The target is a DUF5955 family protein from Actinoallomurus, possibly a single domain of it.

Target sequence: MGDLNISGGNQGPINTGSGTQDNRNMTIGVAGSPAAEDALTRLERLLDEHAPRLEEGDEARADLDDVRDQARKEKPDERRLADTLKRLSERVAAVGALAVAVKEVAAKLGVRLP

Starting nanobody, numbered sequentially along the chain: QVQLVESGGGLVQSGDSLRLSCTASGRTSSIYAMGWYRQAPGKRRELVADIASDGFISYADSVKGRFTISRDNTKDTVYLQMNSLKPEDTAVYYCNAVAGEDLEDYWGKGTQVTVSS

All structures and effects on binding described here are computed predictions, plausible estimates that have not been measured.

## Mutant 1: Leu103→Arg

Leu103, in the nanobody's CDR3, packs against the target's Arg42, Leu46, Val100 and Ala101. Replacing it with arginine is predicted to be beneficial, and this mutant becomes the baseline.

The arginine still lies against Arg42 and Leu46, but gives up Val100 and Ala101 and forms a salt bridge with target Glu104. Elsewhere, binder Leu47 meets target Ala93 and binder Phe56 meets target Leu113, while binder Glu101 loses its backbone hydrogen bond to Arg42. Arginine's long aliphatic stem can do part of a leucine's job, and the new charge pair probably outweighs the nearby positive charge of Arg42.

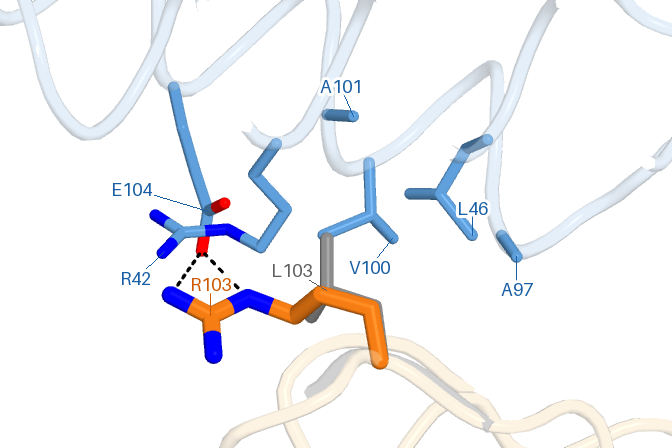
Leu103→Arg, with the old side chain in gray, the new one in orange, and target residues including Arg42, Leu46 and Glu104 in blue. Here and below, any dashes link polar atoms that lie close in one sampled model; the text follows the consensus of the predictions, so the two can differ.

## Mutant 2: Asp105→Thr

Asp105 of CDR3 rests on target Gly96 and Ala97 and hydrogen-bonds to the backbone of Ala97. The calculation strongly disfavors threonine here, so Asp105 stays.

The mutant has no reliable bound pose. Target Ala97 lies near the start of a helix, where exposed backbone NH groups make good partners for a carboxylate. A neutral hydroxyl may be a poor substitute.

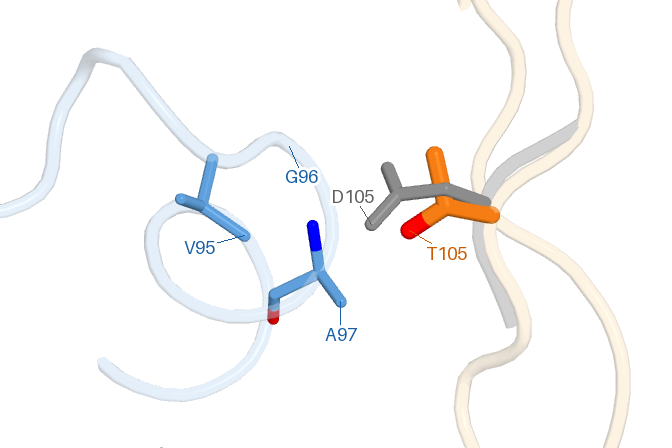
Asp105→Thr overlaid on the baseline pose, beside target Val95, Gly96 and Ala97.

## Mutant 3: Asp54→Gly

Asp54 sits in CDR2 and has no consistent contact with the target. With glycine in its place, the nanobody is expected to be a much weaker binder, and the mutation is dropped.

No convincing complex emerges, which the contacts do not explain. The aspartate might support the shape of the loop or contribute a longer-range electrostatic attraction.

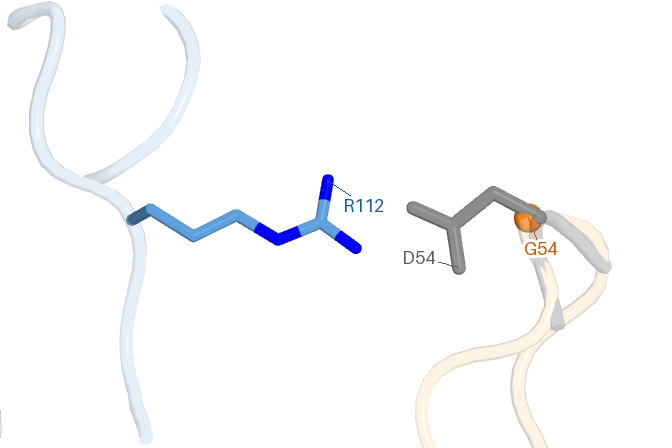
Asp54→Gly placed on the baseline pose, with target Arg112.

## Mutant 4: Asp105→Val

Valine now replaces binder Asp105, the residue that touches target Gly96 and bonds to the Ala97 backbone. This is predicted to be highly deleterious, and the baseline is unchanged.

The nanobody cannot be placed with confidence. Valine has roughly threonine's shape and no polar side-chain atoms, so it would leave the target's backbone without its partner.

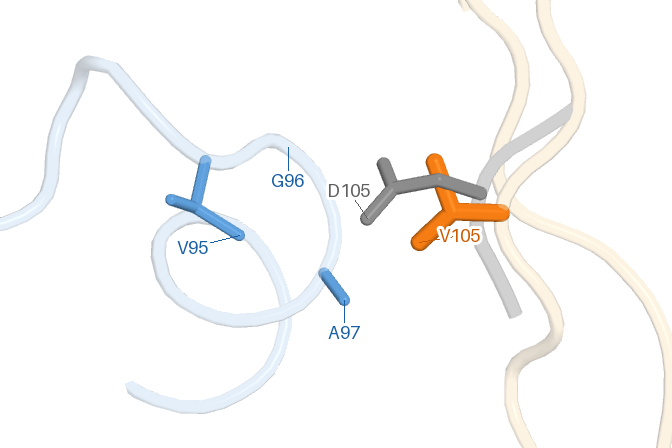
Asp105→Val superimposed on the baseline pose, near target Val95, Gly96 and Ala97.

## Mutant 5: Phe56→Ser

In CDR2, Phe56 packs against target Lys103 and against Leu113 and Pro114 at the target's C-terminus. Serine is expected to enhance affinity and is carried forward.

Ser56 only grazes target Lys103, and the contacts with the tail are gone. Lost packing does not by itself explain a gain. Perhaps a bulky ring against a possibly mobile chain end contributes little, and a small polar residue lets CDR2 settle more easily.

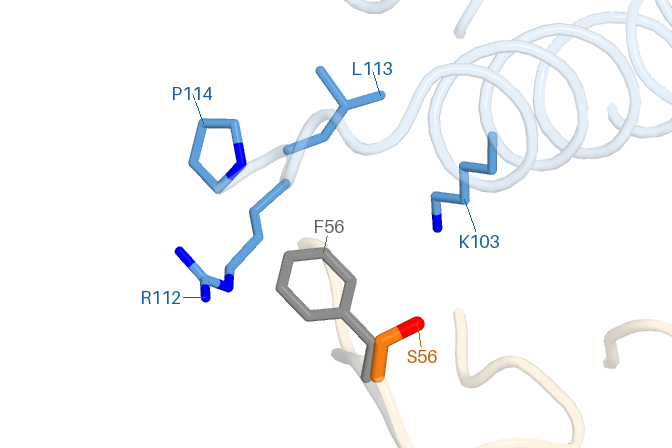
Phe56→Ser with target Lys103, Arg112, Leu113 and Pro114.

## Mutant 6: Arg103→Gln

Binder Arg103 lies along target Arg42 and Leu46 and pairs with target Glu104. Changing it to glutamine is expected to hurt badly, so arginine is retained.

The prediction yields no dependable pose. Glutamine removes the repulsion from Arg42, but it has neither arginine's charge nor the hydrophobic character of the original leucine, so it probably serves neither Glu104 nor Leu46 well.

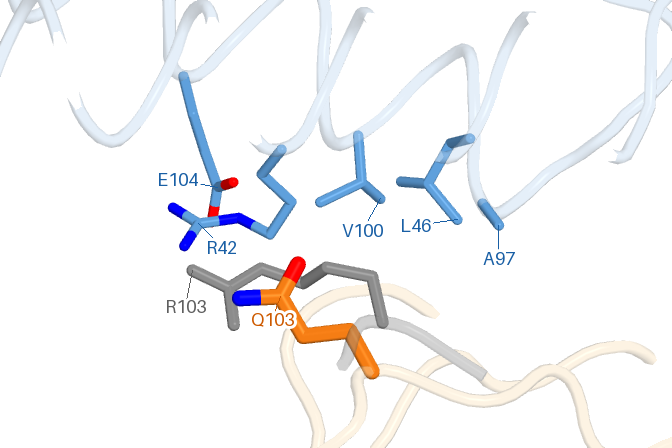
Arg103→Gln laid onto the baseline pose, among target Arg42, Leu46 and Glu104.

## Mutant 7: Asp105→Ile

This mutant puts isoleucine where binder Asp105 contacts target Gly96 and hydrogen-bonds to Ala97. A large drop in affinity is predicted, and the mutation is set aside.

Again the binding mode is unresolved. Extra hydrophobic surface apparently cannot make up for the carboxylate's bond to the target backbone.

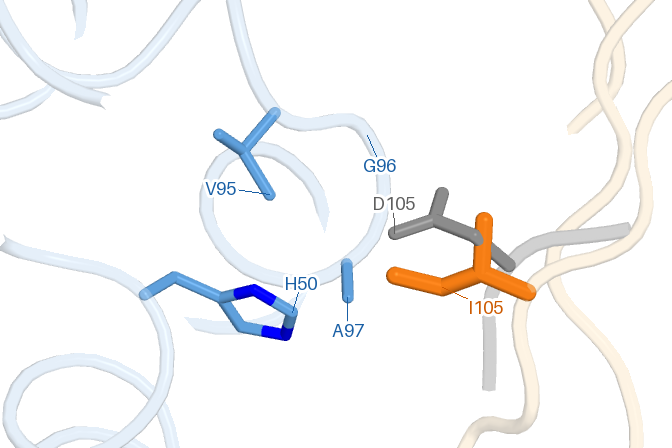
Asp105→Ile shown on the baseline pose, with target His50, Val95, Gly96 and Ala97.

## Mutant 8: Asp105→Gly

Glycine removes the side chain of binder Asp105 from its place against target Gly96 and Ala97. It is heavily disfavored by the calculation, and the aspartate remains.

No trustworthy pose is found. Threonine, valine and isoleucine are all β-branched, so crowding could have accounted for their results, but glycine cannot crowd anything. The simplest explanation for all four is the missing carboxylate.

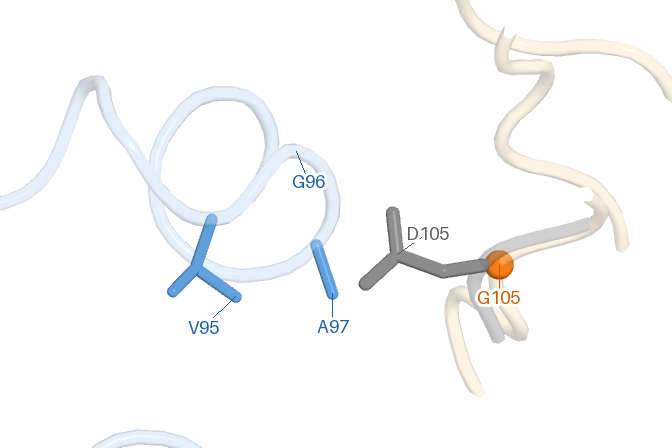
Asp105→Gly overlaid on the baseline pose, next to target Val95, Gly96 and Ala97.

## Mutant 9: Val98→Phe

Val98 in CDR3 nestles against target Gly96, Ala97 and Val100. The phenylalanine mutant is expected to be a far weaker binder and is not kept.

It lacks a well-defined bound position. The small side chains on this part of the target helix allow a close approach, and an aromatic ring is probably too large for the space that valine fills.

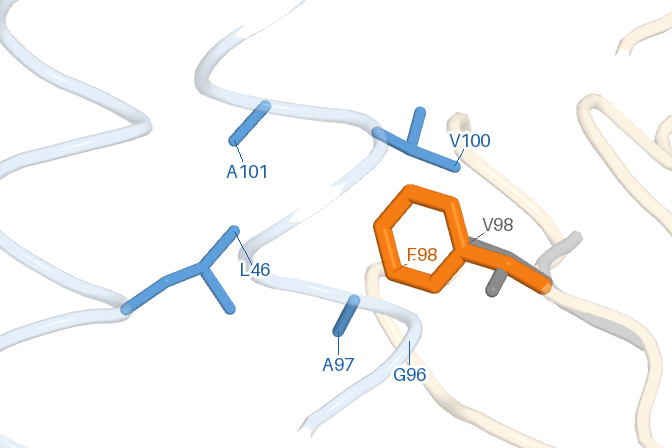
Val98→Phe placed on the baseline pose, with target Leu46, Gly96, Ala97 and Val100.

## Mutant 10: Asp50→Ile

In the current baseline, Asp50 of CDR2 forms a salt bridge with target Lys103. Isoleucine is expected to reduce affinity, so the baseline stands.

Ile50 only brushes target Val100, although binder Arg44 gains a salt bridge with target Glu55. The likely cost is that the target's lysine loses its acidic partner, with little packing in return.

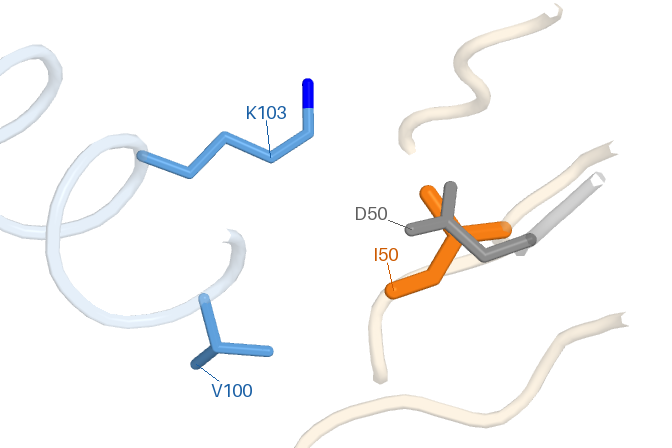
Asp50→Ile with target Val100 and Lys103.

## Mutant 11: Tyr32→Gln

Tyr32, in CDR1, leans on target Val100. Glutamine at this position is predicted to be severely deleterious, and tyrosine is kept.

The model cannot settle on a bound arrangement. A broad aromatic ring covers an exposed valine well, whereas a flexible polar amide probably leaves it poorly buried.

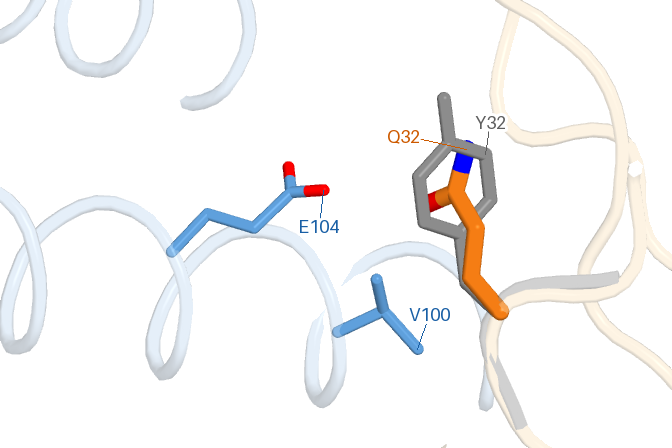
Tyr32→Gln superimposed on the baseline pose, near target Val100 and Glu104.

## Mutant 12: Arg103→Phe

Phenylalanine replaces binder Arg103, which packs with target Arg42 and Leu46 and is salt-bridged to Glu104. The calculation disfavors the swap, and Arg103 stays.

The nanobody adopts a different pose, in which Phe103 lies on the target's Lys103, Glu104 and Ala107 and makes a backbone hydrogen bond to its Lys108. The ring finds a surface to cover, but that seems to be worth less than arginine's combination of Leu46 packing and charge pairing.

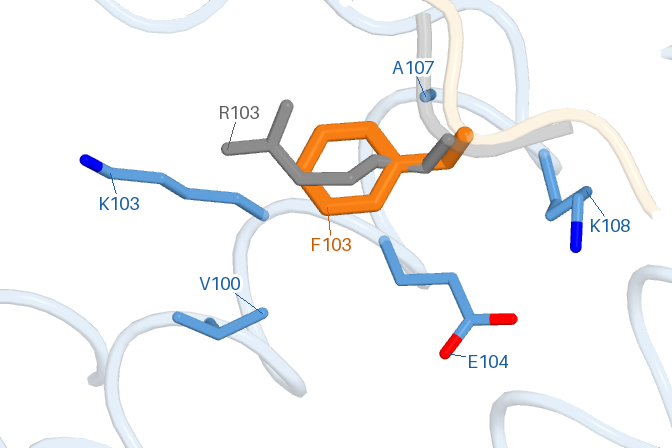
Arg103→Phe with the old binder laid onto the new pose, beside target Lys103, Glu104, Ala107 and Lys108.

## Mutant 13: Asn96→Tyr

Binder Asn96, at the base of CDR3, makes only glancing contact with target Gly96. Tyrosine is expected to hurt a great deal and is not adopted.

No credible pose results. A light contact does not necessarily mean spare room: the target's backbone is close here, and a large ring may hold the two proteins apart.

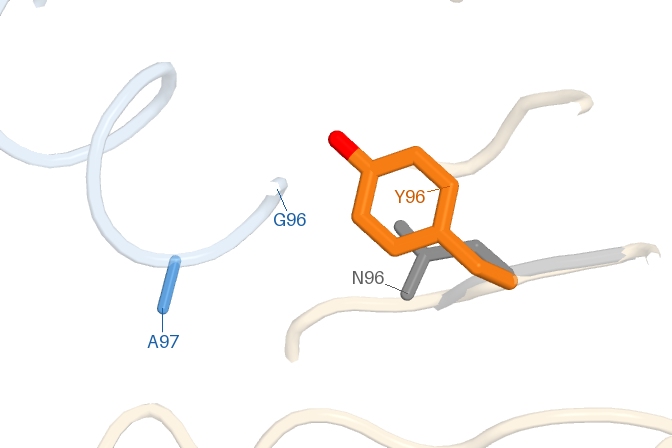
Asn96→Tyr shown on the baseline pose, with target Gly96 and Ala97.

## Mutant 14: Ala52→Tyr

Ala52 in CDR2 makes no lasting contact with the target. The tyrosine mutant is expected to be a stronger binder and takes over as the baseline.

Tyr52 packs against target Val100 and Lys103, and the pose shifts. That lysine now also forms a salt bridge with binder Asp54 and a hydrogen bond with binder Ser56. The ring probably fills a gap that alanine cannot reach across, covering the valine and the lysine's stem while its polar neighbors engage the charged tip.

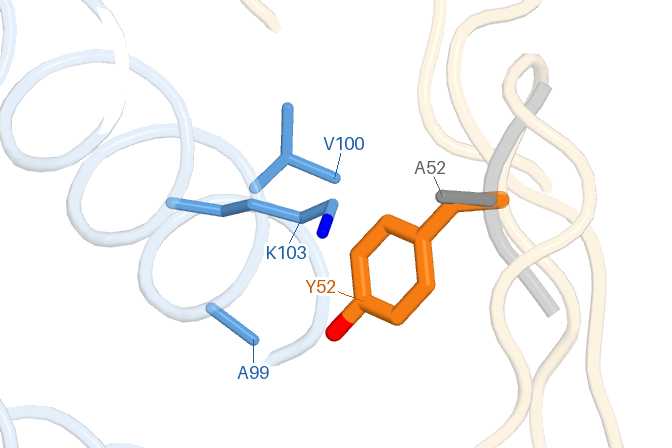
Ala52→Tyr with target Ala99, Val100 and Lys103.

## Mutant 15: Asp50→Phe

With Tyr52 in place, binder Asp50 no longer contacts the target consistently. Mutating it to phenylalanine is predicted to be beneficial, and the mutation joins the baseline.

Phe50 rests on target Gly96. The pose shifts again, and binder Asp105 loses its own contact with that glycine. The context differs from that of the isoleucine mutant, because Asp54 now pairs with target Lys103 and no salt bridge is sacrificed. The gain could come from removing an unpaired charge near the interface, from the new packing, or from both.

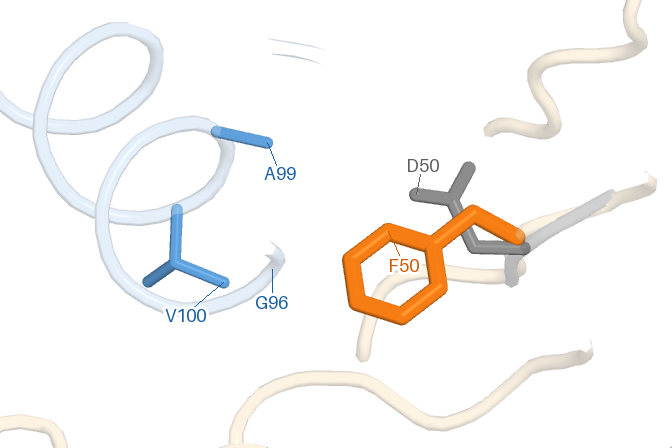
Asp50→Phe with the old binder laid onto the new pose, near target Gly96, Ala99 and Val100.

## Mutant 16: Tyr52→Lys

Binder Tyr52 covers target Val100 and part of target Lys103. Lysine here is expected to reduce affinity sharply, so the tyrosine is retained.

The complex is no longer predicted with confidence. Lost packing is unlikely to be the whole reason, since the earlier alanine allows a pose without it. A positive charge next to the target's lysine probably adds repulsion.

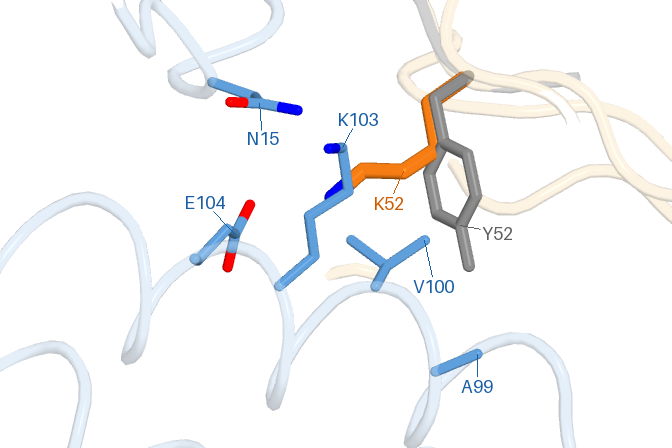
Tyr52→Lys overlaid on the baseline pose, with target Ala99, Val100, Lys103 and Glu104.

## Mutant 17: Phe50→Thr

Binder Phe50 lies against target Gly96. Exchanging it for threonine is predicted to be neutral, and the baseline keeps phenylalanine.

Thr50 has no persistent target contact, the pose shifts, and binder Asp105 regains its contact with Gly96. The ring therefore looks dispensable. The earlier gain at this position may owe more to removing an aspartate that had lost its partner.

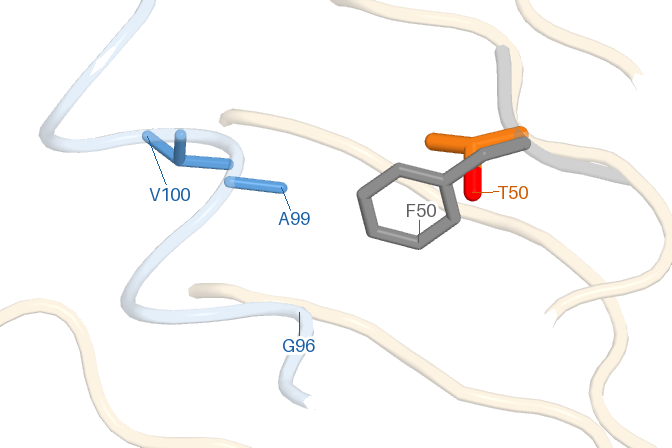
Phe50→Thr with target Gly96, Ala99 and Val100.

## Mutant 18: Asp54→Arg

Binder Asp54 is now salt-bridged to target Lys103. Reversing its charge with arginine is strongly disfavored by the calculation, and Asp54 stays.

No reliable pose remains, plausibly because attraction to the lysine turns into repulsion. Glycine is also poorly tolerated in the earlier design that lacks this bridge, so the aspartate may have an additional role in the loop.

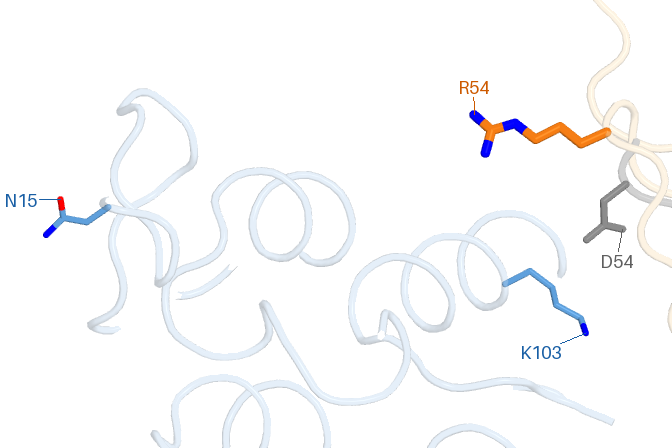
Asp54→Arg placed on the baseline pose, with target Asn15 and Lys103.

## Mutant 19: Ser30→Lys

Ser30 in CDR1 has no regular contact with the target. Lysine is expected to leave affinity essentially unchanged and is not carried forward.

Lys30 does not engage the target either. The position probably faces solvent, where either polar side chain is acceptable.

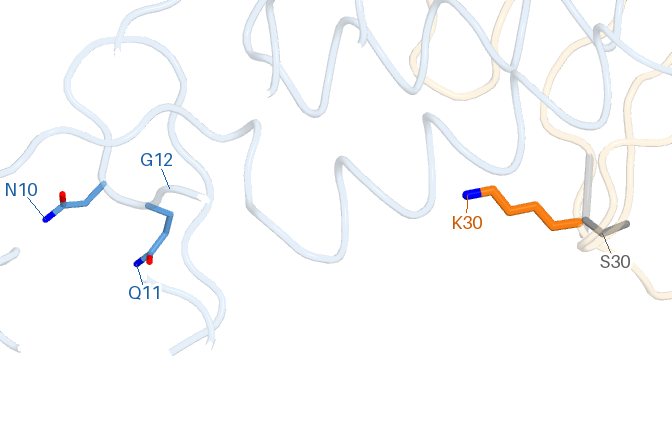
Ser30→Lys with target Asn10, Gln11 and Gly12.

## What the predictions favor

The best design carries Asp50→Phe/Ala52→Tyr/Phe56→Ser/Leu103→Arg. It has a confidently modelled interface and is expected to be a much stronger binder than the starting nanobody.

Final sequence: QVQLVESGGGLVQSGDSLRLSCTASGRTSSIYAMGWYRQAPGKRRELVAFIYSDGSISYADSVKGRFTISRDNTKDTVYLQMNSLKPEDTAVYYCNAVAGEDREDYWGKGTQVTVSS

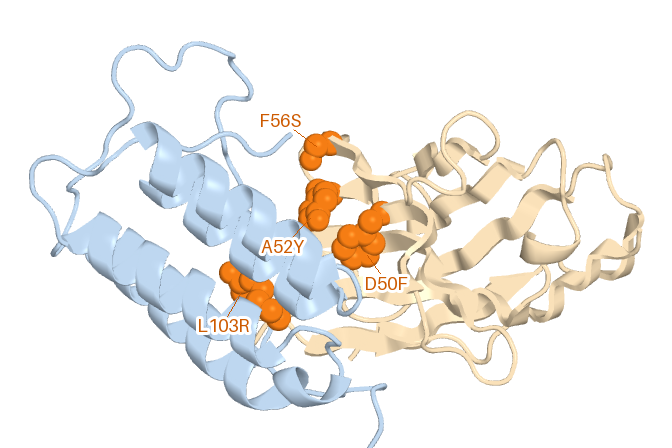
The final complex, with the target in pale blue, the binder in pale orange, and the side chains that differ from the start as orange spheres.

The predictions favor a close fit to the target helix running from Gly96 to Glu104. At its start, they call for aspartate at binder position 105 to hydrogen-bond to the Ala97 backbone, and for compact side chains such as Val98 and Asn96 in the binder. Target Val100 is best covered by the binder's aromatic Tyr32 and Tyr52, together with Val98.

Farther along, complementary charge is preferred. Target Lys103 suits an acid at binder position 54, supported by Tyr52 and a small polar Ser56. Target Glu104 suits arginine at binder position 103, whose stem also packs on target Leu46. Binder position 50 accepts phenylalanine or threonine once Asp54 pairs with the lysine, and position 30 accepts serine or lysine.

Other contacts come from positions that are not mutated here, so their preferences are untested. Framework Tyr37 hydrogen-bonds to the backbone of target Ala93 and Gly96, framework Arg44 bonds to the backbone of target Arg53, and CDR3 Asp102 pairs with target Arg45.

In the binder, the calculations argue against losing the aspartates at 54 and 105, putting aromatic rings at 96 or 98, placing positive charge at 52 or 54, and exchanging Tyr32 or Arg103 for glutamine.